User: The target is a GIY-YIG domain-containing protein from Flavobacteriaceae: MYFVYVLQSLKDGRLYKGMAEDVEERLIQHNRGENRSTKGFLPWKLVYSKGFTSRLEAREYEKYLKSGVGREFLRRIV

The starting nanobody is: QVQLQESGGGLVQPGGSLRLSCAASGFTFRRSLMSWVRQAPGEGREWVSTINYDGDLTYYADSVKGRFTIARDNVKNTLYLLMDSLKSDDTAVYYCARYDASYNPTEYWGQGTQVTVSS

Here is the predicted structure of the unmutated complex.
């Protein structure tokens, strides 16, 4: 299973979109400052995830969430 | 069922101190990321502080950094917020929050405890 997930910074409310096989472990890594893109905005909470059996499908969905339409979708549910 | 019960709020003068407590049950407390959030009248909820599972990493909003200390007791399943040098801007209802990191994440909140800072 491959997950597309969205984190929200508790510091300033910005979103981060990523992919992982284990979202809980990845969130722990983010909050330990182990990711260059997210360490400036700690801590983060999980606000969305969606599972896929195909890595390709997960990657396509991640691209969608990073698009303008995907940002609009996230704005409505976050 | 997840239950979060805040206590320890009250009326204090500027410069005063309070210790808030949050009793937790219905989940594995020591495996949860725990936060304090506050809400002033007519305002949205404002994140205050977060503490990691083992208490080894703590995070603070800039507005409270250096004045507030978050702590946890994983034996008693209790979260604390030690508030020093209180200001009128700290007046709010303070909520204990748990963020679920499951595939369908949810936020859990207590009923809150009122903190009022005034002369």
């Amino acid at each position: 299973m491959y997950f597309v997930y969205v984190l929200q910074s508790l510091k300033d409310g910005r979103l981060y979109k990523g992919m992982a096989e284990d979202v809980e472990e990845r969130l722990i890594q983010h909050n330990r400052g182990e990711n260059r893109s997210t360490k400036g905005f700690l801590p983060w909470k999980l606000v969305y995830s969606k599972g896929f059996t195909s890595r390709l499908e997960a990657r396509e969905y991640e691209k969608y969430l990073k698009s303008g339409v995907g940002r609009e979708f996230l704005r409505r549910i976050v | 069922q997840v239950q979060l019960q805040e206590s320890g709020g009250g009326l204090v003068q500027p410069g005063g101190s309070l210790r808030l407590s949050c009793a937790a049950s219905g989940f594995t407390f020591r495996r949860s990321l725990m936060s304090w959030v506050r809400q002033a009248p007519g305002e949205g909820r404002e994140w205050v502080s977060t503490i990691n599972y083992d208490g080894d990493l703590t995070y603070y909003a800039d507005s409270v950094k250096g004045r507030f200390t978050i702590a946890r007791d994983n034996v008693k399943n209790t979260l604390y917020l030690l508030m020093d040098s209180l200001k009128s801007d700290d007046t709010a209802v303070y909520y204990c929050a748990r963020y679920d990191a499951s595939y369908n994440p949810t936020e859990y909140w207590g009923q809150g405890t009122q903190v009022t800072v005034s002369s």

Where do they meet?

Advisor: All structures here are computed, and outcomes reflect predictions about the interface rather than measured affinities. Numbering is sequential along each chain, not an antibody scheme.

The binder's CDR2 lies against target helix residues Ile28, Asn31 and Arg32 and loop residues Leu42 and Pro43. Its framework Trp47 touches target Leu10, Lys11 and Pro43, while CDR3 follows the target strand from Lys45 to Ser49.

User: What does Arg31Ser/Ser102Gly/Tyr103Asp/Glu107Leu do? Binder Tyr103 touches target Phe3 and Ser49, and binder Glu107 forms a salt bridge with target Lys45.

Advisor: The modelled interaction gets much weaker, with no reliable placement. Losing both the ring and the salt bridge may be responsible.

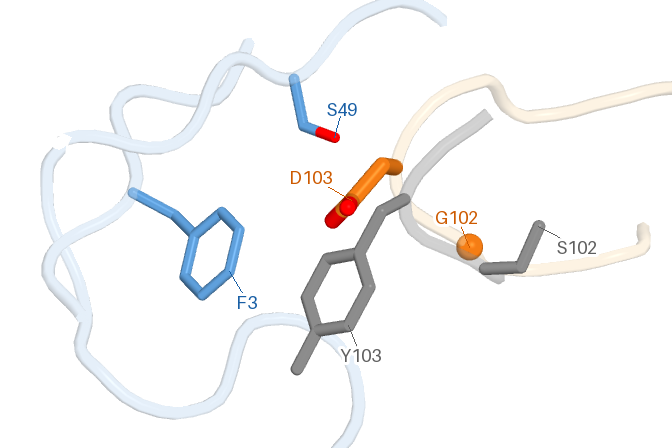
Tyr103Asp/Ser102Gly overlaid on the earlier pose, with old side chains gray, new ones orange, and target Phe3 and Ser49 blue. Only one of the repeated predictions is pictured each time, with dashes for its possible hydrogen bonds; the text follows the consensus of the predictions, so the two can differ.

User: And Asn52Met? This CDR2 asparagine has no consistent partner.

Advisor: It is expected to help, and becomes the running best. Methionine reaches target Ile28 and Asn31, probably covering helix surface that the shorter, polar asparagine leaves open.

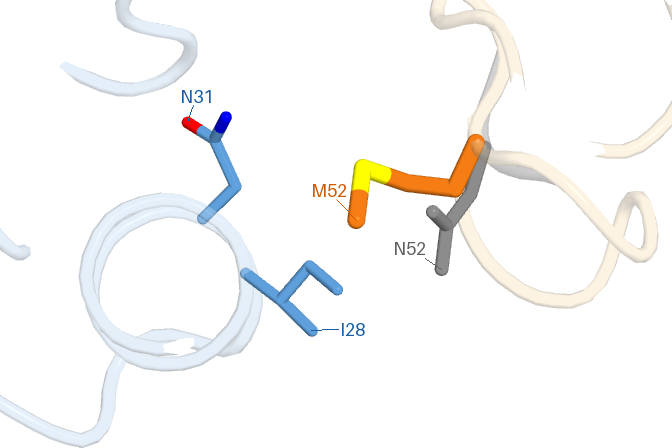
Asn52Met beside target Ile28 and Asn31.

User: What about Tyr59Ala? This CDR2 tyrosine hydrogen-bonds to the target's Asn31 backbone and rests against its Leu42 and Pro43.

Advisor: By the model, binding is far less likely. No dependable pose emerges, suggesting that the ring and hydroxyl provide an anchor alanine cannot replace.

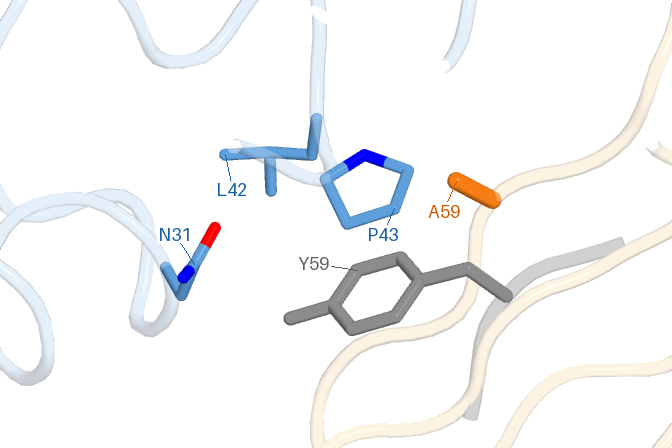
Tyr59Ala with target Asn31, Leu42 and Pro43.

User: How does Pro105Met fare? This CDR3 proline lies along target Leu46, Val47 and Tyr48.

Advisor: It is expected to hurt. Methionine touches the same residues, but binder Tyr103 loses its backbone hydrogen bond to target Ser49. The loop may shift without gaining anything in return.

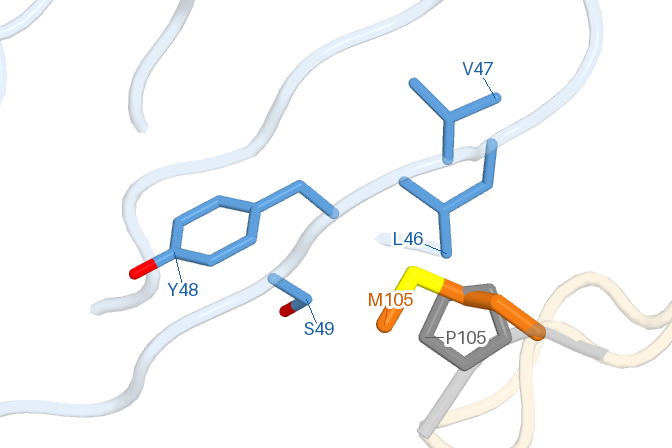
Pro105Met along target Leu46 through Ser49.

User: And Met52Asn/Ser102Gly/Tyr103Val/Glu107Asp? The methionine contacts the target helix, the tyrosine target Phe3, Ser49 and Lys50, and the glutamate target Lys45.

Advisor: The modelled interaction weakens. The salt bridge survives and binder Tyr53 gains a hydrogen bond to target Arg32, but asparagine gives up the helix packing and valine misses target Lys50. Those losses plausibly outweigh the gain.

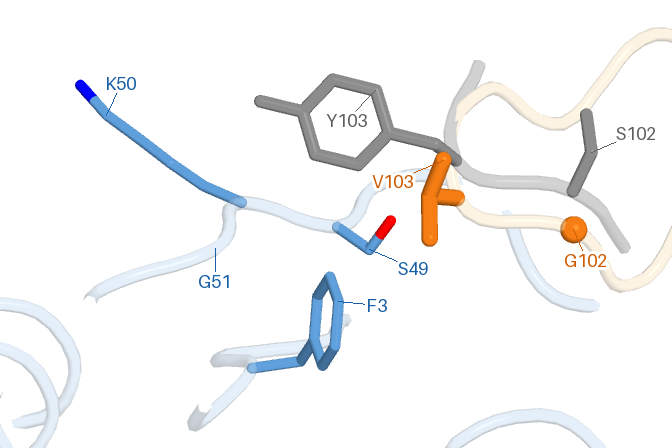
Tyr103Val/Ser102Gly near target Phe3, Ser49 and Lys50.

User: What of Leu33Thr/Tyr99Asp/Pro105Ala/Glu107Arg? The tyrosine touches target Leu10 and Lys45, the glutamate pairs with that lysine, and the proline lines the strand.

Advisor: This variant is much less likely to bind, by the model, and its position is uncertain. Lost packing and a positive charge facing the lysine could both contribute.

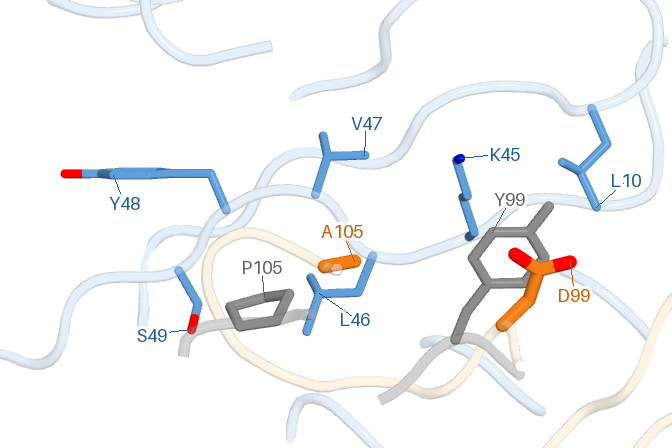
Pro105Ala/Tyr99Asp with target Leu10 and Lys45 through Ser49.

User: And Arg30Ser/Gly55Ile/Asp100Met/Ala101Met? The first two lack stable contacts. In CDR3, the aspartate grazes target Leu46, and the alanine target Leu27 and Leu46.

Advisor: The modelled interaction gets stronger, making this the running best. Binder Met101 settles against target Glu24, Leu27 and Ile28, and binder Arg31 gains a salt bridge to target Glu24. The other substituted residues add no contacts. Fuller helix coverage is a likely reason, though no substitution is isolated.

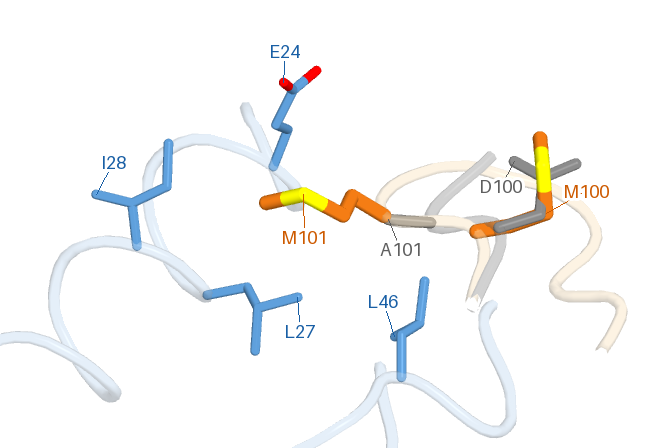
Ala101Met/Asp100Met beside target Glu24, Leu27, Ile28 and Leu46.

User: What about Leu33Ile/Ser35Phe/Tyr99Arg/Tyr103Leu? The CDR1 pair only brushes the target, while the tyrosines cover its Leu10, Lys45 and Phe3.

Advisor: It is expected to hurt badly, leaving no convincing pose. Arginine may repel target Lys45, and phenylalanine may crowd the interface.

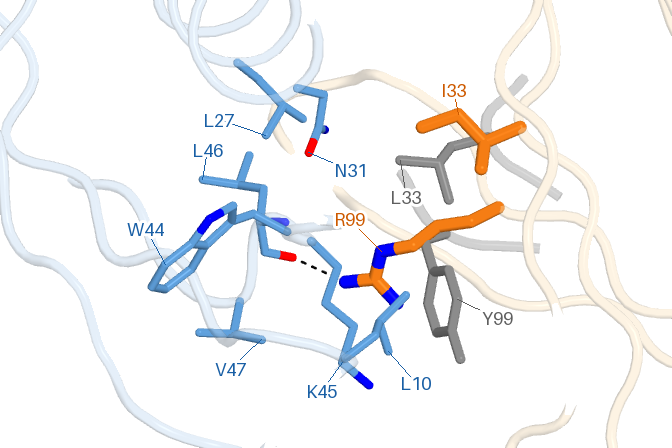
Tyr99Arg/Leu33Ile near target Leu10, Leu27, Asn31 and Lys45.

User: And Arg31Tyr alone, replacing CDR1's salt bridge to target Glu24?

Advisor: The modelled interaction is essentially unchanged, so the running best keeps arginine. Tyrosine leans on target Glu24 and Ile28, binder Leu33 reaches target Lys45, and binder Pro105 leaves target Tyr48. Gains and losses apparently cancel.

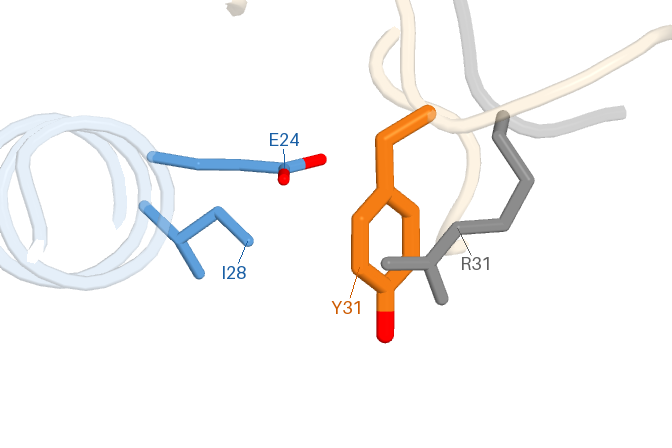
Arg31Tyr with target Glu24 and Ile28.

User: How about Arg31Lys/Met101Phe/Tyr103Leu? The first two engage the target helix around Glu24, and the tyrosine touches target Phe3.

Advisor: Binding becomes less likely, by the model. Lysine makes no salt bridge, and phenylalanine trades target Ile28 for Leu46. Leucine keeps target Phe3 and makes a backbone hydrogen bond to Ser49, so the cost may lie on the helix side.

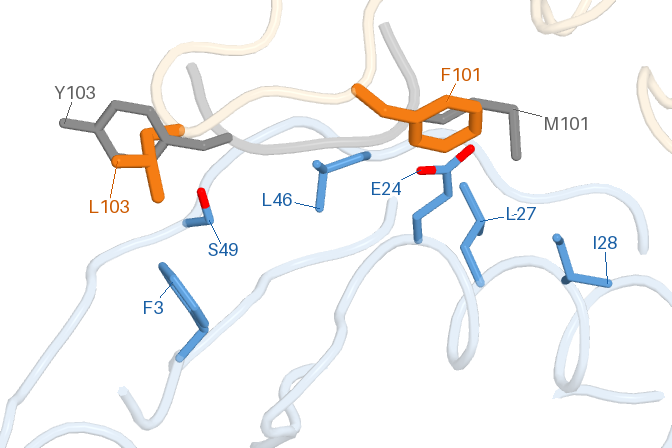
Met101Phe/Tyr103Leu among target Phe3, Glu24, Ile28 and Leu46.

User: And Tyr53Trp/Tyr59His/Met101Gln/Pro105Gly? These residues span the target's helix, Pro43 loop and strand.

Advisor: Together they are expected to hurt. Tryptophan and glutamine both contact target Glu24, but binder Arg31 loses its salt bridge there. Histidine lacks the hydrogen bond to target Asn31, and glycine leaves the strand. Glutamine's polar tip probably suits the helix's nonpolar patch poorly.

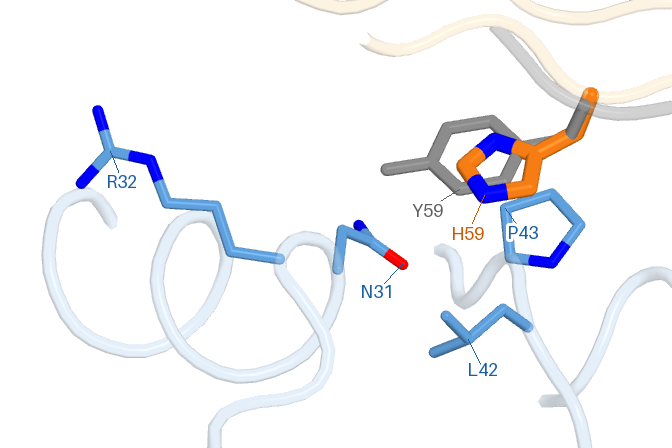
Tyr59His with target Asn31, Arg32, Leu42 and Pro43.

User: What does Thr50Leu/Tyr59Ala/Glu107Trp do? The threonine and tyrosine share target Pro43, and the glutamate pairs with target Lys45.

Advisor: The modelled interaction weakens sharply, without a settled pose. Tyr59Ala does that alone, so little can be learned about the others.

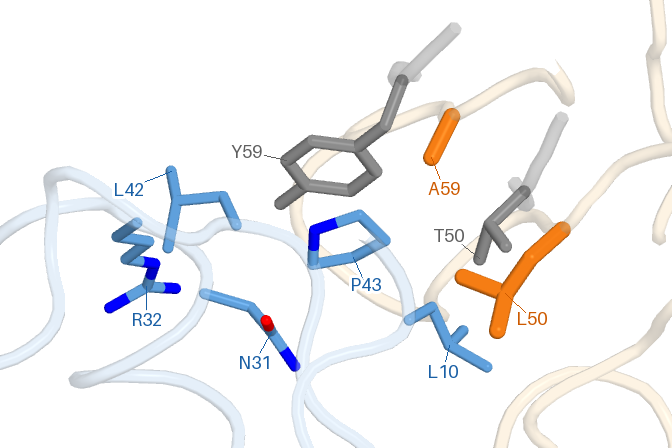
Tyr59Ala/Thr50Leu near target Leu10, Asn31 and Pro43.

User: And Arg31Tyr/Met52Asn/Met101Ala/Tyr103Leu? The first three hold the target helix, and the tyrosine meets target Phe3.

Advisor: By the model, this variant is far less likely to bind. Leucine retains target Phe3, but the other three make faint contact at most. Shortening both methionines probably uncovers the helix.

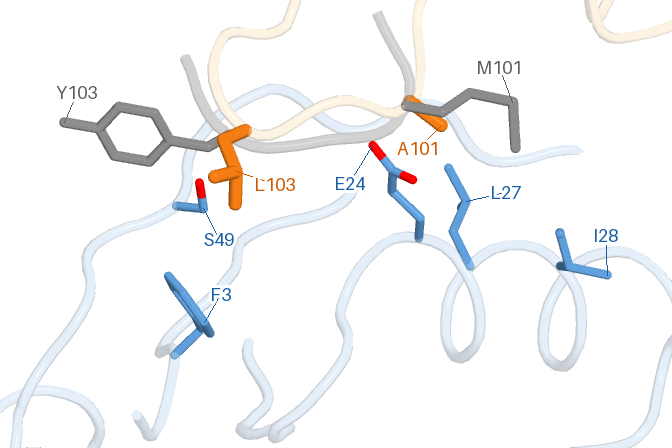
Met101Ala/Tyr103Leu with target Phe3, Glu24, Leu27 and Ile28.

User: What about Ser30Lys/Arg31Tyr/Tyr103Ser/Glu107Asp? The serine has no regular partner, and the others meet target Glu24, Phe3 and Lys45, respectively.

Advisor: It is expected to hurt greatly. Aspartate preserves its salt bridge, but binder positions 31, 103 and 105 let go of target Glu24, Phe3 and Tyr48. Since Arg31Tyr alone is neutral, the small, polar serine at 103 is a reasonable suspect.

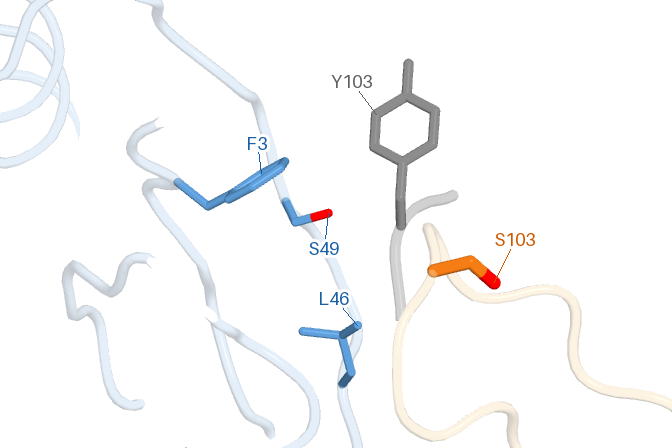
Tyr103Ser near target Phe3, Leu46 and Ser49.

User: And Tyr99Phe/Asn104Gly/Pro105Gln? The tyrosine touches target Leu10 and Lys45, the asparagine skims target Ser49, and the proline lines the strand.

Advisor: The modelled interaction strengthens, and this becomes the running best. Phenylalanine keeps both partners. Glycine and glutamine make no lasting contact, but binder Met100 now nestles against target Leu46 and Val47, with a backbone-to-backbone hydrogen bond to that leucine. Added flexibility may let CDR3 rearrange, though no single substitution can be credited.

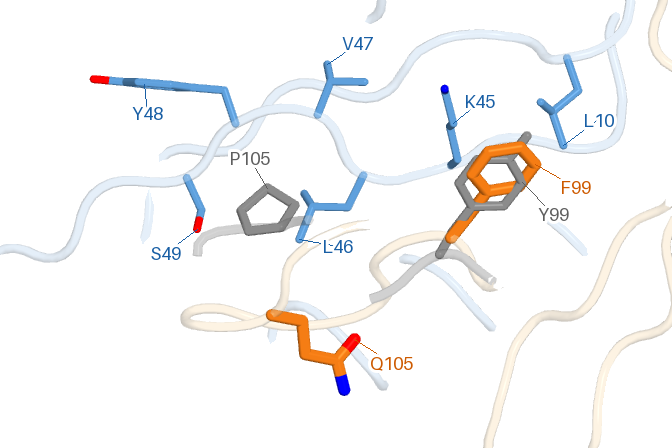
Tyr99Phe/Pro105Gln with target Leu10 and Lys45 through Ser49.

User: How does Ser102Pro fare? This CDR3 serine only grazes target Glu24 and Leu46.

Advisor: Binding is much less likely, by the model. Binder Met101 gains target Leu46, but binder Met100 loses its strand packing and backbone hydrogen bond. Proline's constrained backbone probably disfavors the loop shape supporting them.

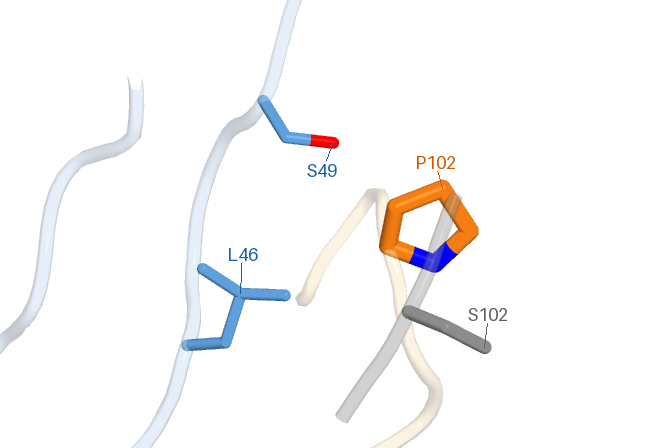
Ser102Pro near target Leu46 and Ser49, with the old binder overlaid on the new pose.

User: And Met52Asn/Phe99Tyr/Met100Asp/Ser102Gly? The methionines contact the target's helix and strand, and the phenylalanine its Leu10 and Lys45.

Advisor: The modelled interaction gets far weaker, with no trustworthy placement. Plausibly, helix packing is lost while charged aspartate fits poorly against target Leu46 and Val47.

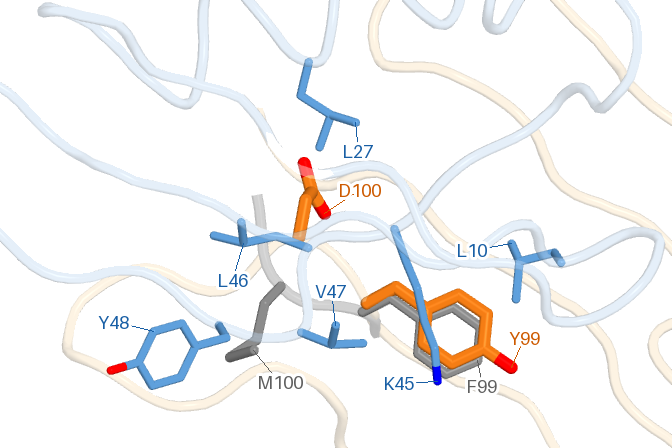
Met100Asp/Phe99Tyr overlaid on the earlier pose, near target Leu10, Lys45, Leu46 and Val47.

User: What of Leu33Asp/Asp54Pro/Tyr59Asp? The first two brush the target helix, while the tyrosine joins target Asn31, Leu42 and Pro43.

Advisor: They are expected to hurt severely, and the pose is unresolved. Removing the tyrosine ring may suffice to explain it.

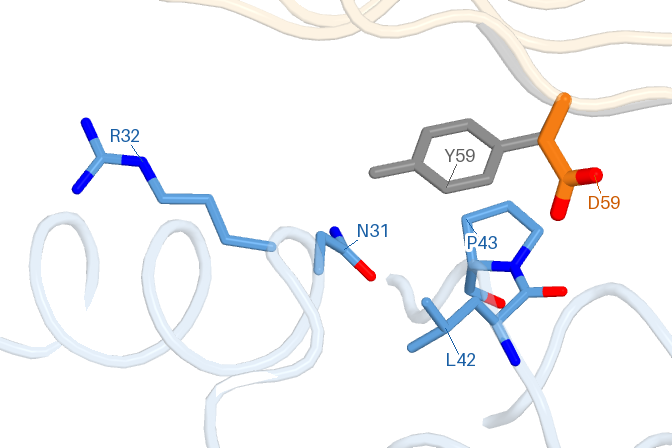
Tyr59Asp overlaid on the earlier pose, beside target Asn31, Leu42 and Pro43.

User: And Thr50Asn/Tyr59Ala/Ser102Asn? The first two rest on target Pro43, and the serine makes only glancing contact.

Advisor: The model makes binding far less likely and finds no clear pose, consistent with Tyr59Ala alone.

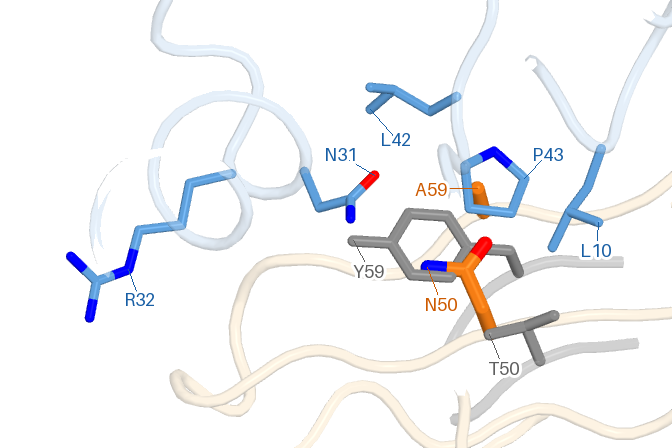
Tyr59Ala/Thr50Asn near target Leu10, Asn31 and Pro43.

User: Which design is best overall?

Advisor: The one carrying Arg30Ser/Asn52Met/Gly55Ile/Tyr99Phe/Asp100Met/Ala101Met/Asn104Gly/Pro105Gln. Its modelled interaction is far stronger than the starting design's, and its interface is confidently predicted.

Its sequence is: QVQLQESGGGLVQPGGSLRLSCAASGFTFSRSLMSWVRQAPGEGREWVSTIMYDIDLTYYADSVKGRFTIARDNVKNTLYLLMDSLKSDDTAVYYCARFMMSYGQTEYWGQGTQVTVSS

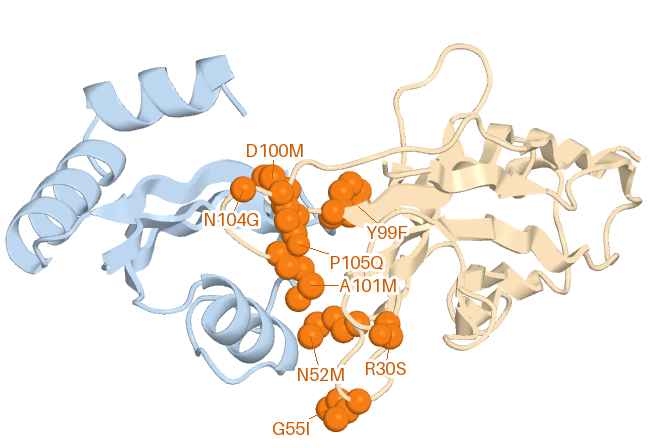
The final complex, with the target pale blue, the binder pale orange and substituted side chains as orange spheres.

User: What does this target want from a binder?

Advisor: The predictions favor tyrosine at binder position 59, spanning target Asn31, Leu42 and Pro43, and long, flexible, nonpolar side chains at binder positions 52 and 101 against the helix. Single substitutions support 59 and 52, while 101 is inferred from combinations.

Along the strands, they favor binder Met100 pairing backbones with target Leu46, an aromatic at 99 against target Leu10 and Lys45, and a sizeable hydrophobic residue at 103 against target Phe3. An acid at binder position 107 complements target Lys45, while position 31 accepts arginine or tyrosine beside target Glu24.

They argue against removing binder Tyr59, shortening the helix-facing methionines, putting charge at 99 or 100, or placing proline at 102, where even a residue with little contact can apparently disturb its neighbors.